Student: The target is a helix-turn-helix transcriptional regulator: MKNPIPERLKQARKKAKLSQKSLGESIGMDASSASPRMNQYEKGKHAPDVQTLKLIADELGVPLNYFFCEDESSAELACMIYEMTESERRNLLQH
The starting antibody Fv, numbered sequentially along each chain, is: VH: QVQLVQSGGGLVKPGGSLRLSCAASGFTFSDYSMSWIRQAPGKGLEWVSDIDRGTNAAEYADFVKGRLTISRDNVKNSMYLHMNSLRVEDTAVYYCARGRYGLSVWGQGTLVTVSA VL: EIVMTQSPGTLSLSPGETATLSCRASQMLINLLLAWYQQRRGQAPRLLIYGASVLATDTPDRFRGSGSGTDFILTISRLEPEDFAVYYCQYYSNGVMTFGQGTKLEIK

Modelled complex:
Amino acid sequence: MKNPIPERLKQARKKAKLSQKSLGESIGMDASSASPRMNQYEKGKHAPDVQTLKLIADELGVPLNYFFCEDESSAELACMIYEMTESERRNLLQH
Amino acid sequence: QVQLVQSGGGLVKPGGSLRLSCAASGFTFSDYSMSWIRQAPGKGLEWVSDIDRGTNAAEYADFVKGRLTISRDNVKNSMYLHMNSLRVEDTAVYYCARGRYGLSVWGQGTLVTVSA
Amino acid sequence: EIVMTQSPGTLSLSPGETATLSCRASQMLINLLLAWYQQRRGQAPRLLIYGASVLATDTPDRFRGSGSGTDFILTISRLEPEDFAVYYCQYYSNGVMTFGQGTKLEIK
Repeated sequence: MKNPIPERLKQARKKAKLSQKSLGESIGMDASSASPRMNQYEKGKHAPDVQTLKLIADELGVPLNYFFCEDESSAELACMIYEMTESERRNLLQH
Repeated sequence: QVQLVQSGGGLVKPGGSLRLSCAASGFTFSDYSMSWIRQAPGKGLEWVSDIDRGTNAAEYADFVKGRLTISRDNVKNSMYLHMNSLRVEDTAVYYCARGRYGLSVWGQGTLVTVSA
Repeated sequence: EIVMTQSPGTLSLSPGETATLSCRASQMLINLLLAWYQQRRGQAPRLLIYGASVLATDTPDRFRGSGSGTDFILTISRLEPEDFAVYYCQYYSNGVMTFGQGTKLEIK
């Protein structure tokens, strides 16, 4: 089973121009553990729980479901839908 | 009425600095990502930068090379473009716009002229 | 890097005719991320179409977006005088926003 979380996390972190340490600290990790814990997530050695993923998503400006998108197009569509107004989403569904 | 009102342009010498402002009204500013788009005289639209609605995470076009910085103040419902080390090729009308995947609201544009 | 090339560069037509404007991408696009803008002389651009084919607020129904993959089309039926303007396609993905170079639709 392919785990998309490591690649999605790395992509979103790099777009936000945050180091692993900076991201970990911004979501409440101790300075001494932020970098190694974030690195383990990006290497796929540990999976963050849903609450940790939500904190990461909020910090990186992506929707929570972004981390579970197995292909690039689905991930980008998740970001688009996240930024739409409810009216725009309804118009899209009716089209 | 939904609108973006721009200010802060002008004439500067190469190497100079300016701050462009974009004031929003008629919508919940903090719910939207914001973008800067520029247009050199007689030319097409060119993306400069955008900034995320919640995180203030920013993206920049490659030509920016750290010279331009986007920021936002959700209390003042305003977005800024901090311009440093300006070059003649930065001469353009600068537009602020709401969004990224579709720029649904545009400011009126602010002319920046960089000339010796 | 995605490059979008619009054609023709200039299109000369009369009111009442139908305009067909092309936007071609250098690689396959996610259709829902493509948008079209109109810019009348001396004005800011305005959003016409998002999601490749969904009309934005206040866009007349004589405007139609279509296409997929690398080839996208803006069709303007029954041209009105206010439709003679410059049109841009735009794509935003992975933190990068790209515009086509524009098509000028001018009155013959």

Tutor: Every structure and binding effect here is a computed prediction, not a measurement.

Student: With VH Asp52Lys and VH Tyr101Asn, does the variant hold onto the target as well as before?

Tutor: No, it is predicted to hold less well. In CDR-H2, Asp52 sits near the like-charged target Glu83, so lysine looks sensible. But Tyr101, in CDR-H3, hydrogen-bonds to target Glu76 and lies against Cys79, Met80 and Glu83, a span asparagine probably cannot cover. The variant has no reliable placement, and neither substitution can be blamed alone.

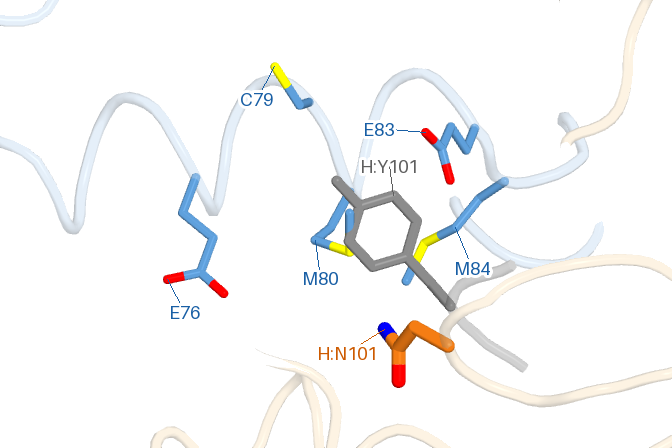
VH Tyr101Asn near target Glu76, Cys79, Met80 and Glu83, with the old side chain gray, the new one orange and target residues blue. The close-ups each come from a single predicted structure, whose polar contacts are dashed; a bond that most other predictions lack is treated as absent in the text.

Student: What is the effect of VH Ser33Tyr?

Tutor: Negative, in the prediction. This CDR-H1 serine hydrogen-bonds to target Glu83. With tyrosine the binding geometry becomes uncertain, perhaps because the ring crowds a site suited to something small.

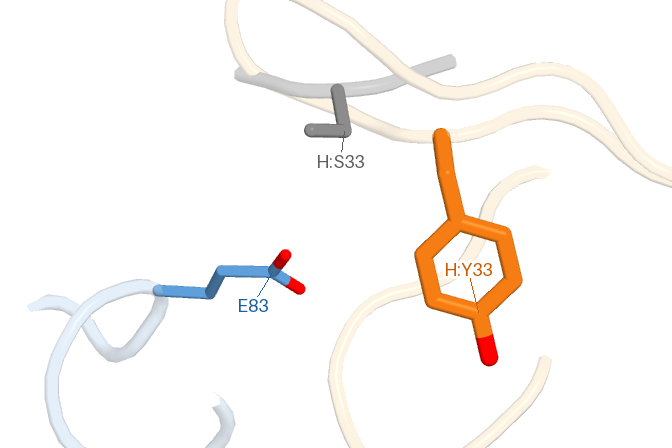
VH Ser33Tyr beside target Glu83.

Student: Is binding worse or better with VH Arg100Ile, VL Leu32Gly and VL Ser53Thr?

Tutor: Worse, as modelled. Isoleucine cannot keep Arg100's salt bridge to target Glu83, and glycine has no side chain to cover target Leu77. Threonine might preserve Ser53's hydrogen bond to target His95, but no trustworthy complex emerges to show it.

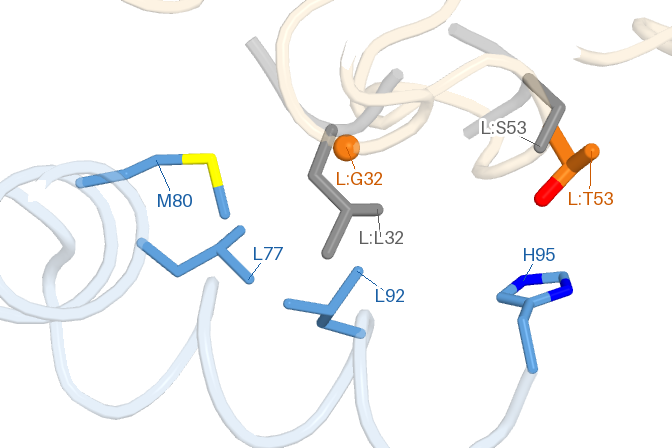
VL Leu32Gly and Ser53Thr with target Leu77, Met80, Leu92 and His95.

Student: Will VH Arg53Leu, VL Ile30Val and VL Ser93Arg let the binder engage more strongly?

Tutor: No, less strongly, by prediction. Arg53 rests on target Tyr82 and hydrogen-bonds to its backbone, which a leucine side chain cannot do. Ile30 covers target Ser73, Glu76 and Leu77, while Ser93 only grazes Glu76. The new arrangement is unresolved, so the cause stays open.

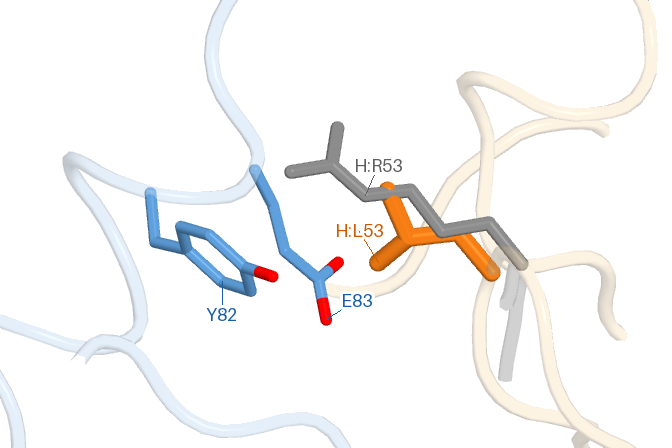
VH Arg53Leu, laid onto the earlier design's pose, near target Tyr82 and Glu83.

Student: Which way does affinity move with VL Ile30Ala, Tyr50Ile and Ser53Asn?

Tutor: Downward, the prediction says, with no dependable docking. Alanine shortens Ile30, isoleucine replaces a framework ring lying against target Met84 and Glu88, and asparagine alters the partner of target His95. Lost surface contact is a plausible cause.

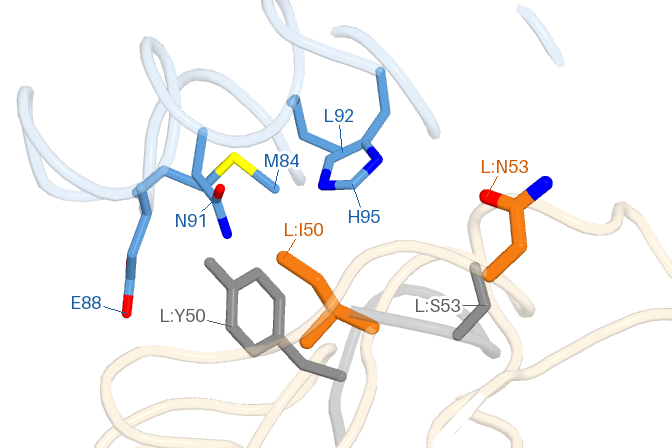
VL Tyr50Ile and Ser53Asn with target Met84, Glu88, Asn91, Leu92 and His95.

Student: Does a variant with VH Tyr32Val and Arg53Val hold on as well as the incumbent?

Tutor: No, its predicted hold is weaker. Tyr32 leans on target Thr85 and Arg53 on target Tyr82, and short valines may reach neither, though the model is too uncertain to tell. The starting design remains the incumbent.

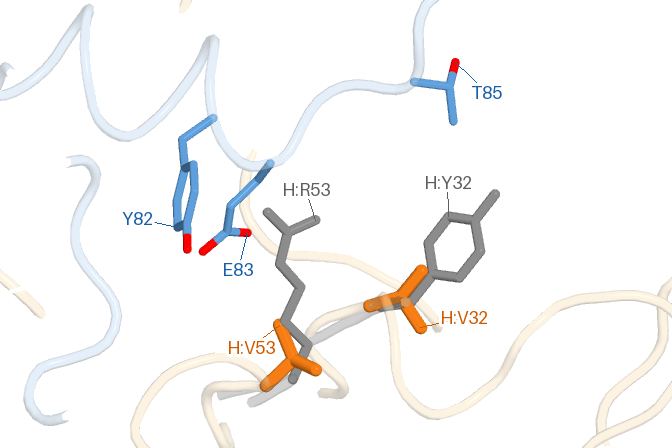
VH Arg53Val and Tyr32Val, laid onto the earlier design's pose, near target Tyr82, Glu83 and Thr85.

Student: What is the effect of VH Gly54Lys with VL Ser53Ile?

Tutor: Positive, as computed, and both carry forward. Gly54 makes no lasting contact, whereas lysine reaches target Gly61 and hydrogen-bonds to Tyr82. Ile53 still touches target His95 but gives up the hydrogen bond. The lysine's reach may explain the gain, though it is not tested alone.

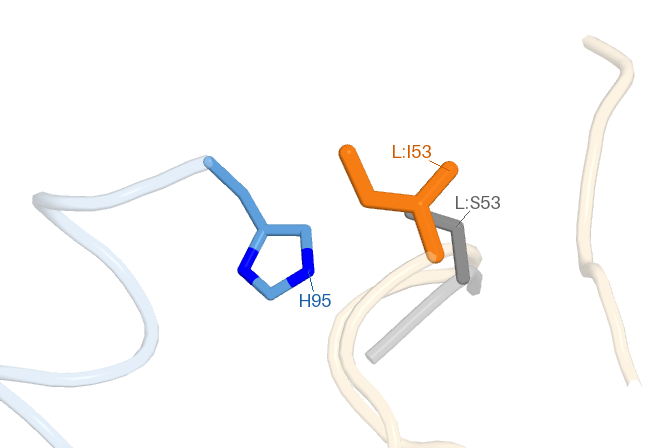
VL Ser53Ile beside target His95.

Student: Is binding worse or better with VH Gly102Ile?

Tutor: Better, in the model. Where glycine offers no steady contact, isoleucine settles against target Met80 and Met84. This lone substitution earns the credit, probably by covering those greasy side chains, and joins the incumbent.

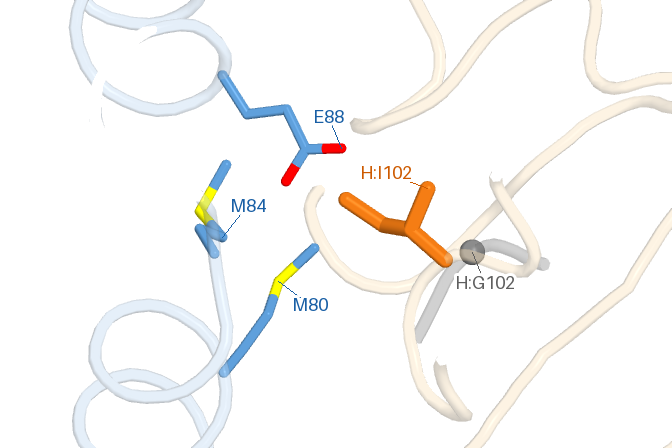
VH Gly102Ile with target Met80, Met84 and Glu88.

Student: Will VH Ala58Leu and Ile102Trp make it engage more strongly?

Tutor: No, weaker engagement is expected. Position 58 only brushes target Lys17 either way. Tryptophan keeps both methionines and hydrogen-bonds to target Glu88, and VL Leu32 gains target Met80. However, VL Tyr50 loses its contact with Met84 and its hydrogen bond to the Glu88 backbone, so the large ring may be displacing a useful neighbour.

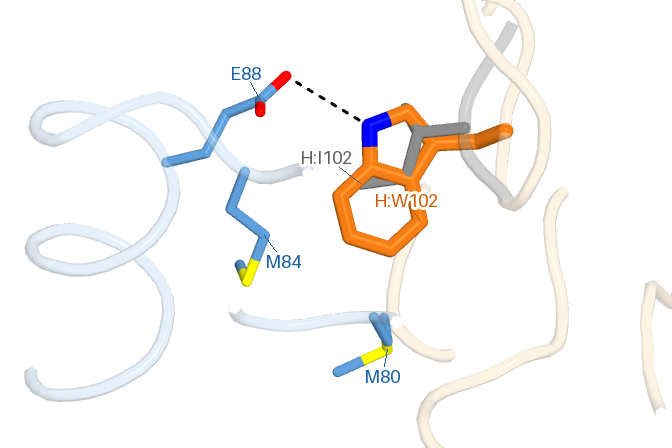
VH Ile102Trp with target Met80, Met84 and Glu88.

Student: Where does affinity go with VH Tyr101Ala and VL Gly95His?

Tutor: Sharply downward, by prediction. Alanine abandons target Glu76, Cys79 and Glu83 and scarcely reaches Met80, while VL Leu33 also loses Glu76. New hydrogen bonds, from VL His95 to target Lys15 and VL Tyr50 to target Asn91, do not compensate. The missing ring is the likeliest cause.

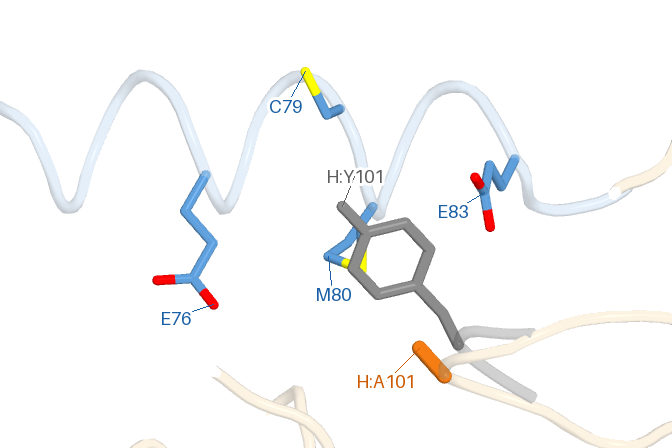
VH Tyr101Ala with target Glu76, Cys79, Met80 and Glu83.

Student: With VH Asn56Gly and VL Gly95Asp, does it hold on as well as before?

Tutor: Yes, and it is predicted to hold even better. In CDR-L3, Gly95 hardly meets target Lys15, but aspartate lies against it and forms a salt bridge. Position 56 has no stable contact before or after, so charge pairing is the likelier explanation. Both substitutions are kept.

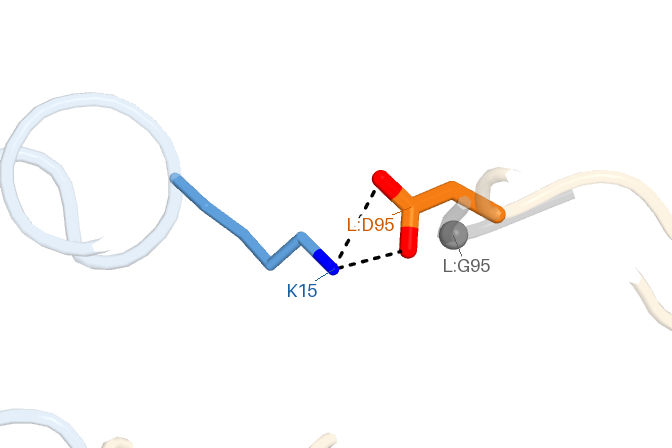
VL Gly95Asp beside target Lys15.

Student: What is the effect of VH Tyr32Phe, VL Asn31Ser and VL Ile53Ser?

Tutor: Positive in the model, making this the new incumbent. Phenylalanine keeps the contact with target Thr85, and position 31 stays off the target. Ile53 by now only skims target His95, and serine restores close contact and the hydrogen bond. That may outweigh VL Leu32 losing target Leu92, though the contributions cannot be separated.

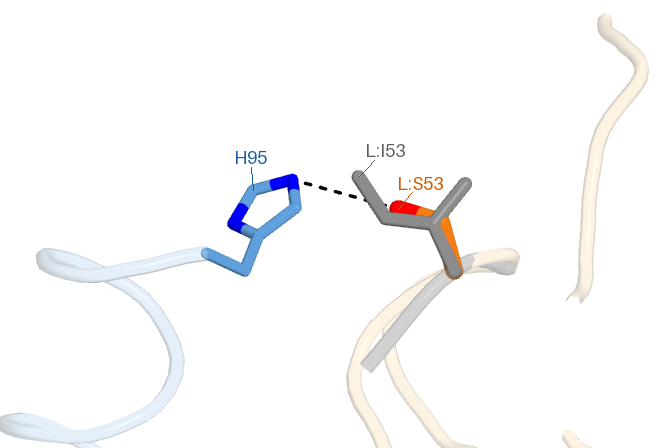
VL Ile53Ser beside target His95.

Student: Is binding worse or better with VH Arg53Lys, VH Tyr101Arg and VL Ser93Gly?

Tutor: Far worse, as predicted, with no credible binding mode. The step disturbs Arg53's hold on target Tyr82 and removes both Tyr101's ring and the hydrogen bond Ser93 now makes to target Glu76. Arginine might suit the nearby glutamates, but probably replaces a broad aromatic face poorly.

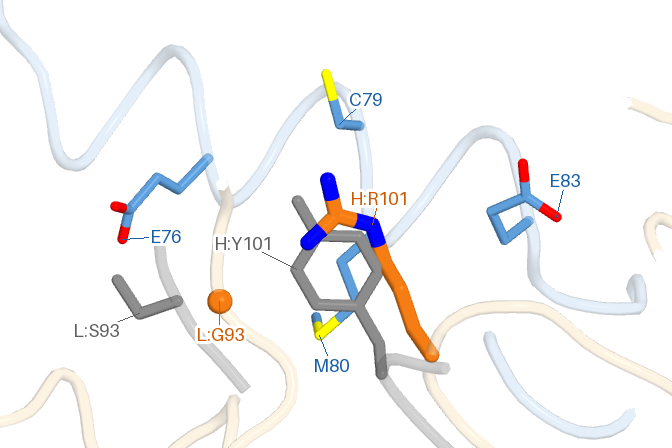
VH Tyr101Arg and VL Ser93Gly with target Glu76, Cys79, Met80 and Glu83.

Student: Will VH Ser33Thr and Ile102Leu strengthen engagement?

Tutor: No, it is modelled as about equally strong, so the incumbent stays. Threonine loses the hydrogen bond to target Glu83. Leucine keeps target Met84 and trades Met80 for Glu88, while VH Glu59 gains a salt bridge to target Lys17. Gains and losses may cancel.

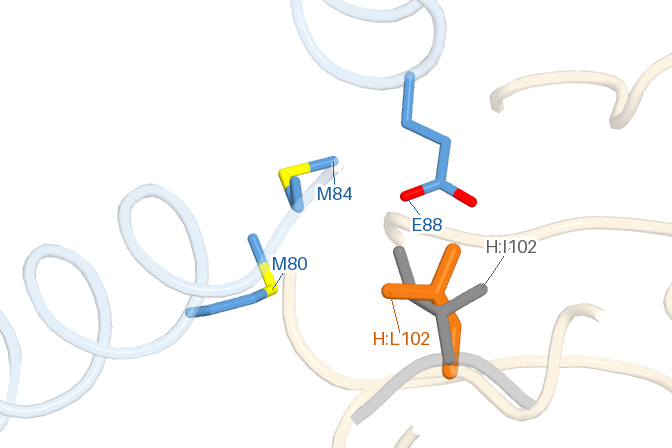
VH Ile102Leu with target Met80, Met84 and Glu88.

Student: Which direction does affinity take with VH Arg100Tyr?

Tutor: Downward, as computed. Arginine sits near the like-charged target Lys15, yet forms the salt bridge to target Glu83. With tyrosine, backbone hydrogen bonds from VH positions 100 and 101 to Glu83 appear instead, and VH Asp52 no longer crowds that charge. But VH Ser33 and Arg53 lose their hydrogen bonds, suggesting the salt bridge organizes its surroundings.

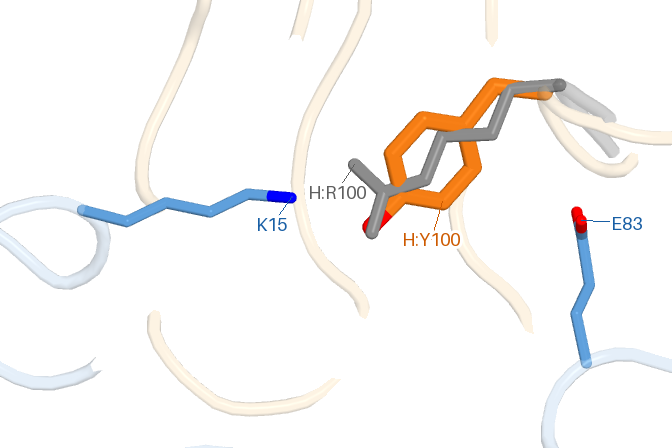
VH Arg100Tyr with target Lys15 and Glu83.

Student: Which design is best overall?

Tutor: The one carrying VH Tyr32Phe, Gly54Lys, Asn56Gly and Gly102Ile, plus VL Asn31Ser and Gly95Asp, with VL Ser53 restored. It is predicted to bind far better than the start, with a confidently modelled interface: VH: QVQLVQSGGGLVKPGGSLRLSCAASGFTFSDFSMSWIRQAPGKGLEWVSDIDRKTGAAEYADFVKGRLTISRDNVKNSMYLHMNSLRVEDTAVYYCARGRYILSVWGQGTLVTVSA VL: EIVMTQSPGTLSLSPGETATLSCRASQMLISLLLAWYQQRRGQAPRLLIYGASVLATDTPDRFRGSGSGTDFILTISRLEPEDFAVYYCQYYSNDVMTFGQGTKLEIK

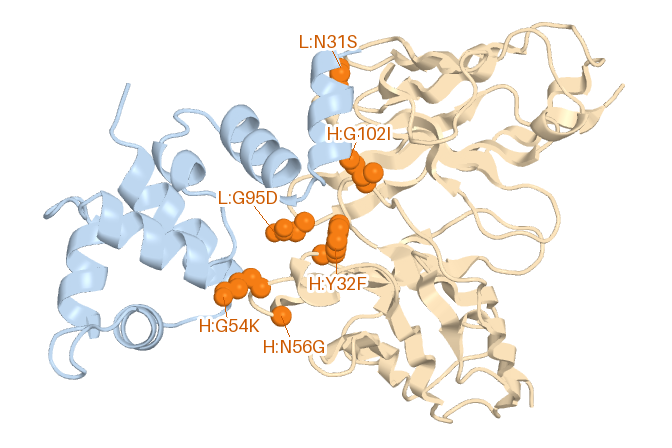
The whole final complex, with the target pale blue, the binder pale orange and side chains differing from the start as orange spheres.

Student: So what does this target want from a binder?

Tutor: The predictions favor an aromatic VH Tyr101 across target Glu76, Cys79, Met80 and Glu83, a positive VH Arg100 paired with Glu83, and a medium-sized hydrophobic residue at VH 102 by target Met84. VH 33 is best kept small.

With less certainty, because these change only in combination, they favor VH Arg53 on target Tyr82, VH Lys54 at target Gly61, an aromatic VH 32 on target Thr85, an acidic VL 95 facing target Lys15, and VL Ser53 bonding to target His95. They also support keeping hydrophobic VL Ile30 and Leu32 on target Leu77, and VL Tyr50 on target Met84 and Glu88.

They disfavor stripping the ring from VH 101, giving up the Glu83 salt bridge, and adding bulky rings at VH 33 or 102, where new bulk may cost the contacts already in place.